The target is a single-stranded DNA-binding protein from Rathayibacter, possibly just one domain of it.

Target sequence: MLLTMMTGWVVGAPEPLDPRTDAGRVVFSCLIEQPDGADAVVYAICGGHAAITTLATVRVGDLVSVSGTARLLSAPGSGDRAWVTVEIEAAETTVLVSRPVAVA

Starting nanobody, numbered sequentially rather than by an antibody scheme: QVQLVESGGGLVQAGGSLRLSCAASGFISYIYLMAWYRQAPGKEREWVAAILSNSDYTKYADSVKGRFTISRDNAKNTVYLQMNSLKPEDTAVYYCYVLSGEGYWGQGTQVTVSA

Predicted complex (target, then binder):
């Protein structure tokens, strides 16, 4: 088990994890850019009240902090480190910086 | 049952184009990403391009950047690889990869680029 907290830019908007079943879980994705290495893509899975809050507040372009239980899902194959994929379950999410609001 | 069906491989002259398709079916878990890998004779399988299922975020290996374009059709759970300006060094078996809880591989499609 890996408990972690990551900061990243939201690139995939929150959506139901399984829209056919009303399990109440939500997934979104964010990008952790690294200056010298492969990027990491984080999939955050939220349930319960956190899922409701995430759907309401998290948007593409936000800088967020995501914490929970992490699992590394690195794609196999030849060794460019560009593909580290992380799943964080039971994620708690905090919006650190909101994306600029479009002018009405 | 999970199935990945690749198509679009073949023989093409250098400078030509091919479009690969991979249709995914039987997935019951959320699909995180879809990708293309390739393996040339005597070499290790290498990543070529990837696209997230719920975003326009794409990534390419340096060797194909500007020549290849990955795209998806979410309604069909299908990923595409448009390969332009093909070179003999692009000759390989191309594999579809889908990450959905676990990683799943297609059977591969041969791309051969003649000089």
């Amino acid at each position: 088990m890996l408990l972690t907290m990551m900061t990243g830019w939201v690139v995939g908007a929150p959506e139901p994890l399984d829209p056919r079943t009303d399990a109440g879980r939500v997934v979104f994705s964010c990008l952790i850019e690294q200056p010298d290495g492969a990027d990491a893509v984080v999939y955050a899975i939220c349930g319960g009240h956190a899922a409701i809050t995430t759907l309401a507040t998290v948007r593409v372009g936000d800088l967020v902090s995501v914490s929970g239980t992490a699992r590394l899902l690195s794609a196999p194959g030849s060794g460019d480190r560009a593909w580290v994929t992380v799943e964080i379950e039971a994620a708690e999410t905090t919006v650190l910086v909101s994306r600029p609001v479009a002018v009405a | 049952q999970v199935q990945l069906v690749e198509s679009g491989g073949g023989l093409v002259q250098a400078g030509g184009s091919l479009r690969l398709s991979c249709a995914a079916s039987g997935f019951i878990s959320y699909i995180y990403l879809m990708a293309w890998y390739r393996q040339a004779p005597g070499k290790e399988r290498e990543w070529v391009a990837a696209i997230l299922s719920n975003s326009d975020y794409t990534k390419y290996a340096d060797s194909v950047k500007g020549r290849f374009t990955i795209s998806r059709d979410n309604a069909k759970n299908t990923v595409y690889l448009q390969m332009n300006s093909l070179k003999p060094e692009d000759t390989a078996v191309y594999y579809c990869y889908v990450l959905s809880g676990e990683g799943y591989w297609g059977q591969g499609t041969q791309v051969t680029v003649s000089a």

Every structure and binding outcome here comes from computation, not from experiment.

We began with Y32Q in CDR1, which ranked lower than the starting design, our reference. The binder's Tyr32 had rested against the target's Tyr43, Leu73 and Glu87 and hydrogen-bonded to Glu87. Glutamine kept a backbone hydrogen bond to Tyr43 and some packing but lost Glu87, and the binder's Tyr30 lost its bond to the target's Glu15. The site probably needed both the ring and the reach of its hydroxyl.

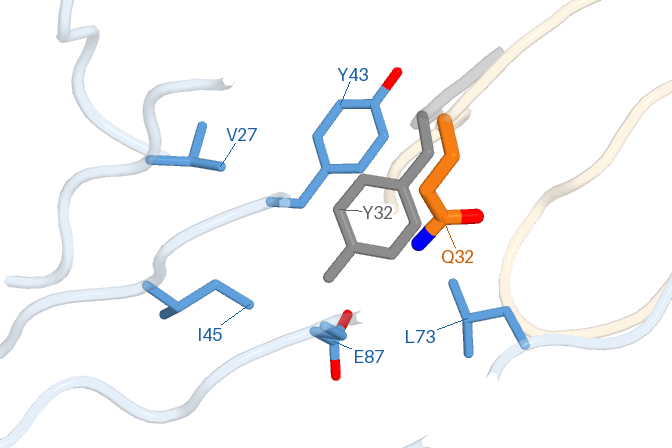
Y32Q near the target's Tyr43, Leu73 and Glu87, with the old side chain gray, the new one orange and target residues blue. Dashes in these pictures mark polar contacts in a single prediction; the discussion ignores those that don't recur across predictions.

The next trial, L99F in CDR3, was predicted to bind far worse. Leucine had fitted against the target's Leu73 and Thr85, whereas phenylalanine left the complex without a reliable pose. Both are hydrophobic, so shape was the likelier problem: a rigid ring may not fit where a branched chain did.

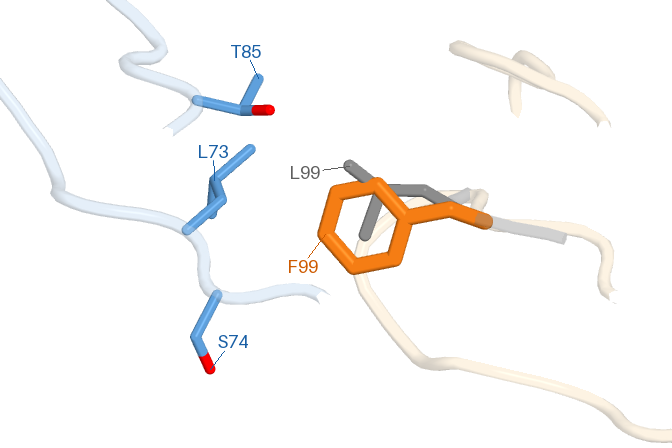
L99F beside the target's Leu73, Ser74 and Thr85.

For L33A/L52V, the predicted effect was negative. The smaller side chains still reached their target partners, Trp83 for CDR1 position 33 and Val41 for CDR2 position 52, but the binder's Asn54 lost its hydrogen bond to the target's Ser29. Trimming may have loosened the fit, though neither edit was tested alone.

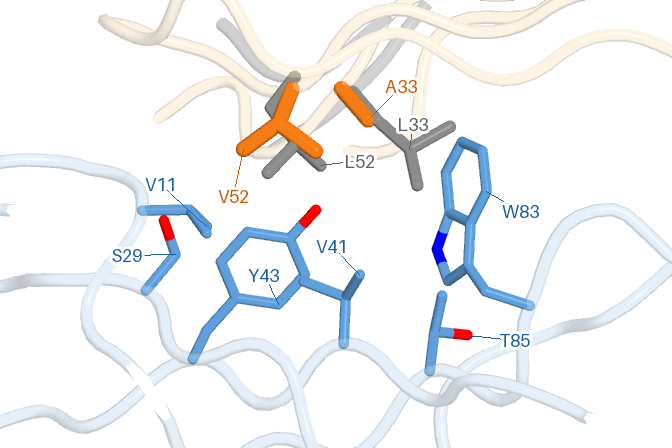
L33A/L52V with the target's Ser29, Val41 and Trp83.

Y32W/N54S was far less likely to bind, by the model. No dependable pose emerged. Tryptophan is bulkier than tyrosine and lacks the hydroxyl suited to the target's Glu87, while serine is shorter than the CDR2 asparagine that had reached the target's Ser29. Either could have been responsible.

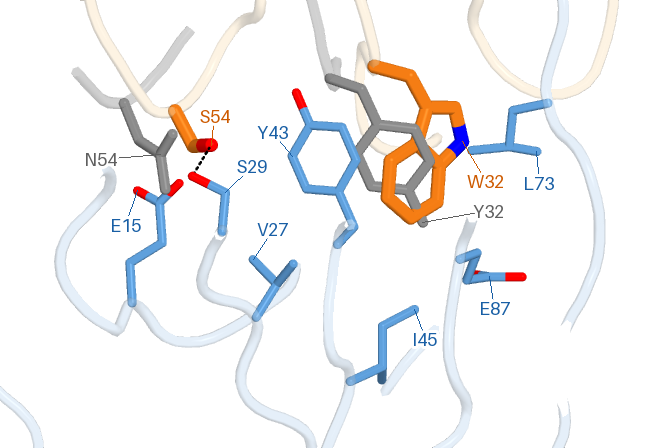
Y32W/N54S among the target's Ser29, Tyr43 and Glu87.

N54I/L99W also ranked far lower, and the nanobody could not be placed with any certainty. Isoleucine cannot make asparagine's side-chain hydrogen bond to the target's Ser29. Tryptophan put a still larger ring where phenylalanine alone had been costly, which is consistent with limited room beside the target's Leu73 and Thr85.

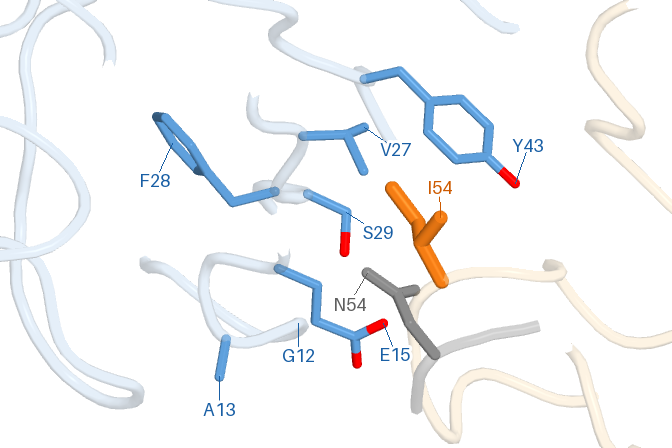
N54I near the target's Glu15, Phe28 and Ser29.

Then came Y32K/L52P/N54G, predicted to be strongly deleterious. In principle lysine could have paired with the target's Glu87, but no trustworthy pose supported that. Together the edits removed the ring beside the target's Tyr43, the leucine on Val41 and the amide at Ser29, and proline may have strained CDR2.

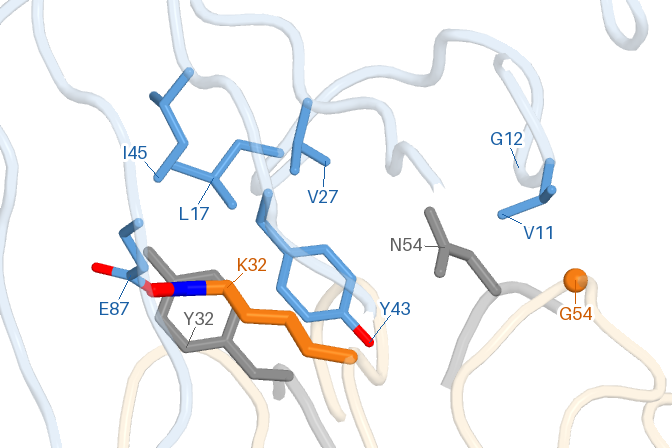
Y32K and N54G with the target's Val27, Tyr43 and Glu87.

With Y30R/Y57R, the predicted effect was sharply negative. In CDR1, Tyr30 had hydrogen-bonded to the target's Glu15 and lain against Leu17 and Val27. In CDR2, Tyr57 had bonded to the target's Asp39 and touched Leu31. Arginines might seem natural partners for those acids, yet the pose became uncertain, perhaps because ring packing mattered more than charge.

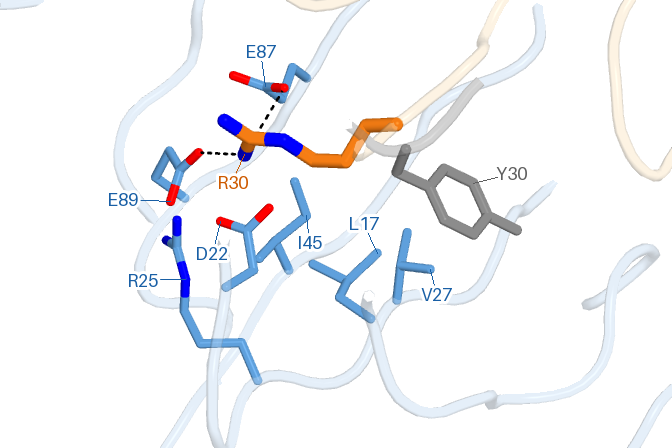
Y30R near the target's Leu17, Val27 and Glu87.

A50P in CDR2 was predicted to be neutral, so the reference stayed. Proline sat against the target's Trp83 just as alanine had, suggesting that either compact, nonpolar residue could serve there.

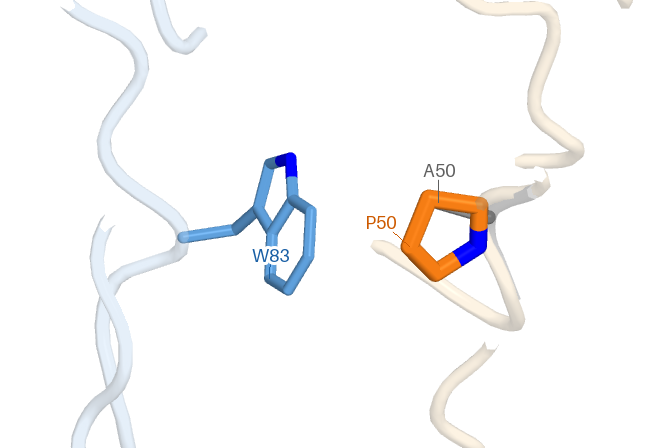
A50P against the target's Trp83.

Y30L/Y32W/Y57R was predicted to bind much worse and gave no credible pose. It replaced the tyrosines that had hydrogen-bonded to the target's Glu15, Glu87 and Asp39. Leucine preserved hydrophobic character at position 30 but offered nothing to an acid. The other edits had already appeared in unfavorable combinations, so their shares remained unclear.

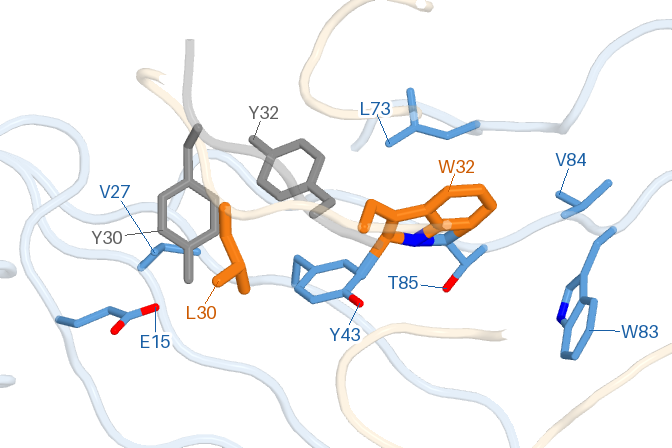
Y30L and Y32W with the target's Glu15, Val27, Tyr43 and Leu73.

D56G in CDR2 ranked higher and became the reference. Neither aspartate nor glycine held a steady contact with the target, but the surroundings shifted. The binder's Trp47 gained the target's Arg81, Leu52 gained Trp83, and the Ser53 backbone bonded to Tyr43. Meanwhile the binder's Leu33 largely left Trp83, and Ser55 and Tyr57 lost hydrogen bonds to Val11 and Asp39, respectively. Glycine's backbone freedom may have let the loop settle better, or shedding a charge may have helped.

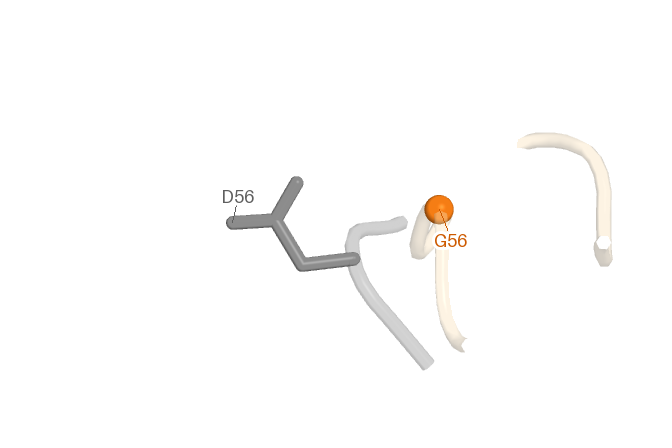
D56G, with no target residue close enough to be drawn.

On that background, Y30M/S55E/T58A was predicted to be highly deleterious, with no well-defined pose. Methionine gave up tyrosine's hydrogen bond to the target's Glu15. In CDR2, glutamate brought bulk and charge to where Ser55 had met the target's hydrophobic Val11. The binder's Thr58 had only grazed the target's Trp83, making it a less obvious suspect.

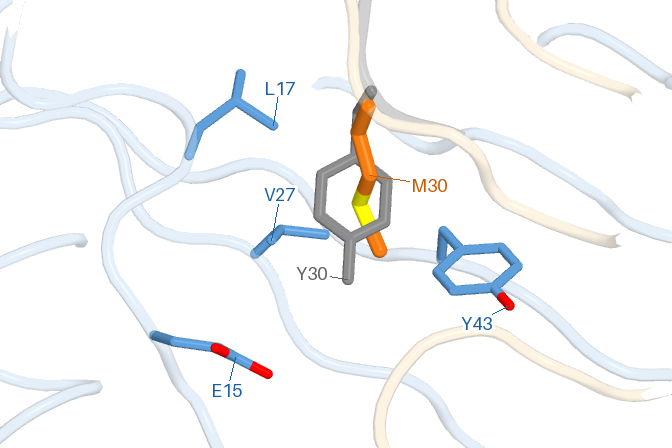
Y30M beside the target's Glu15, Leu17, Val27 and Tyr43.

L52F/K59M/L99H was less likely to bind, by the model. Phenylalanine kept the target's Val41 but traded Trp83 for Tyr43. In CDR2, Lys59 had formed a salt bridge with the target's Asp39 and contacted Ala82 and Trp83, and methionine held none of these. Histidine, another ring at position 99, only brushed the target's Leu73 and Ser74. Any of these losses could have contributed.

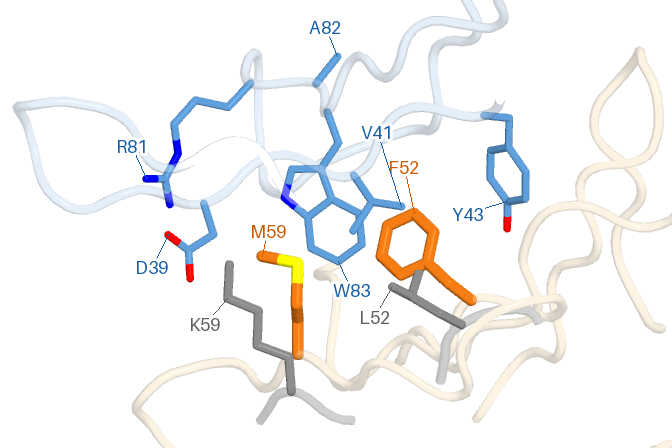
L52F and K59M among the target's Asp39, Val41, Tyr43 and Trp83.

L33E/Y57I was predicted to bind better and was carried forward. Leu33 had been making little contact, whereas glutamate formed a salt bridge with the target's Arg81. Isoleucine kept the target's Val11 while giving up Leu31 and Trp83. The binder's framework residues Arg45 and Trp47 also gained backbone hydrogen bonds with the target's Ser78, although Trp47 and Lys59 let go of Ala82. The new charge pair was an appealing explanation, but this trial did not isolate it.

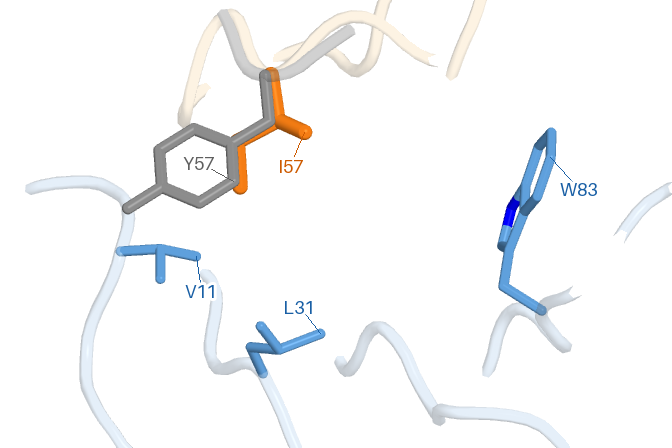
Y57I near the target's Val11, Leu31 and Trp83.

E33L/S55G ranked far below this reference and yielded no convincing pose. Leucine could not pair with the target's Arg81, and glycine removed the side chain beside the target's Val11. Earlier references had tolerated Leu33, so the damage may have come from Gly55, perhaps too flexible next to Gly56, or from restoring leucine without Tyr57.

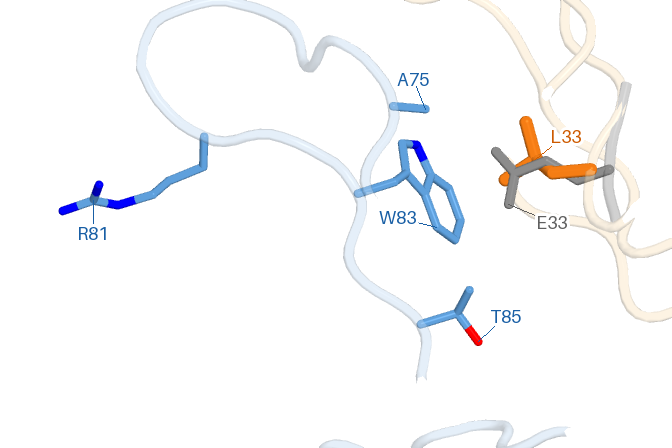
E33L with the target's Ala75, Arg81, Trp83 and Thr85.

The predicted effect of E33N/L52W was negative. Both new side chains hydrogen-bonded to the target's Thr85, and tryptophan added Tyr43 to leucine's partners, Val41 and Trp83. However, the salt bridge to the target's Arg81 disappeared, as did the framework's bonds to Ser78. The added contacts apparently did not repay the lost hold on that target loop.

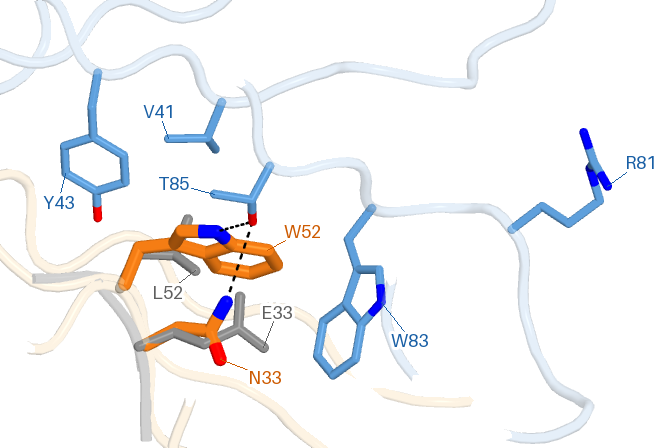
E33N/L52W among the target's Val41, Tyr43, Arg81 and Thr85.

S53A/G101S/E102G was predicted to be beneficial and became the reference. In CDR2, alanine kept the backbone bond to the target's Tyr43, which needed no serine hydroxyl. In CDR3, Ser101 made a backbone bond to the target's Arg71, which glycine had by then been only skimming, and position 102 had no steady contact before or after. The binder's Tyr97 gained the target's Ala75, while Tyr30 left Tyr43 and the framework's bonding to Ser78 thinned. CDR3 may have seated better, though no single edit could be credited.

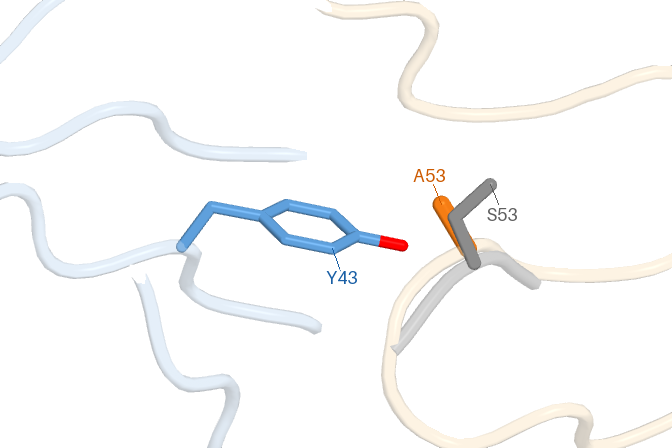
S53A beside the target's Tyr43.

F27R/L52I was predicted to bind far worse. In CDR1, Phe27 had scarcely reached the target's Arg20, and arginine found no stable partner. Isoleucine retained the target's Val41 and Trp83. The larger changes lay elsewhere: despite some new packing, the binder's Glu33 lost its salt bridge to Arg81, Tyr32 its packing on Glu87, and Tyr37 its bond to the Pro76 backbone. The local contacts did not explain this, but a reshaped CDR1 or CDR2 might.

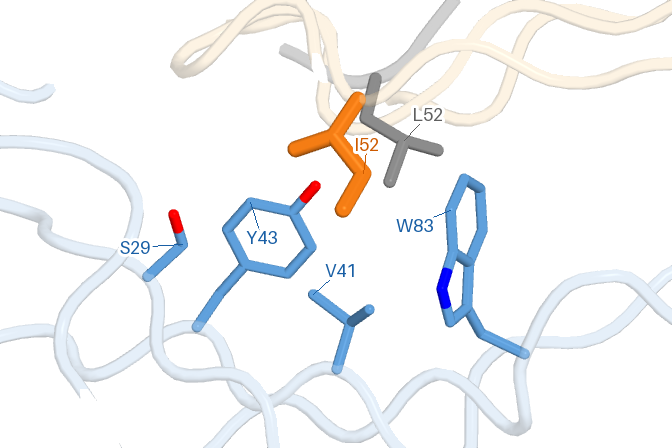
L52I with the target's Ser29, Val41, Tyr43 and Trp83.

The best design overall therefore carried L33E/S53A/D56G/Y57I/G101S/E102G. It ranked far higher than the start, and its interface was predicted with confidence.

Final sequence: QVQLVESGGGLVQAGGSLRLSCAASGFISYIYEMAWYRQAPGKEREWVAAILANSGITKYADSVKGRFTISRDNAKNTVYLQMNSLKPEDTAVYYCYVLSSGGYWGQGTQVTVSA

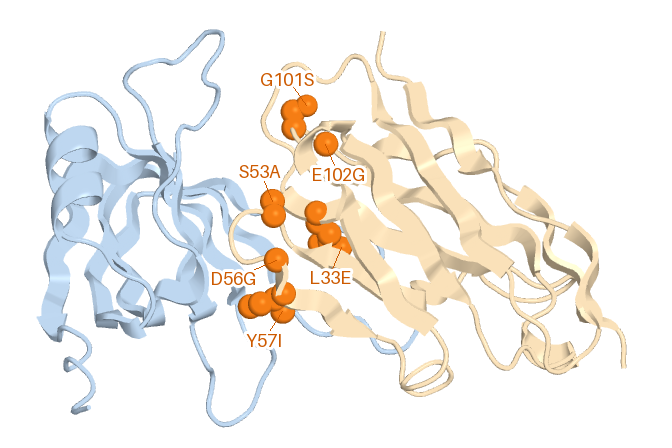
The whole final complex, with the target pale blue, the binder pale orange and side chains that differ from the start as orange spheres.

So what did this target want from a binder? The predictions favored tyrosines at binder positions 30 and 32, pairing ring packing with hydrogen bonds to the target's Glu15 and Glu87. They favored leucine at 52, against the target's Val41 and Trp83, and at 99, against Leu73 and Thr85. The binder's Asn54 ended in a polar network with the target's Ala13, Glu15 and Ser29. Of these positions, only 32 and 99 were tested singly.

On the target's loop from Leu73 to Trp83, the predictions favored an acid at binder position 33 facing Arg81. The binder's Tyr37, Tyr97 and Trp105 gathered around Pro76, while Trp47, Lys59 and a compact residue at 50 covered Trp83. Elsewhere, the preferred design had glycine at 56, Ser55 and Ile57 against the target's Val11, and small residues at 53 and 101 whose backbones bonded to the target's Tyr43 and Arg71.

The predictions argued against rings at binder position 99, against replacing Tyr30, Tyr32, Leu52 or Asn54, and against giving up the salt bridge to the target's Arg81. Nor did they reward swapping a well-packed tyrosine for a positive charge simply because a target acid lay nearby.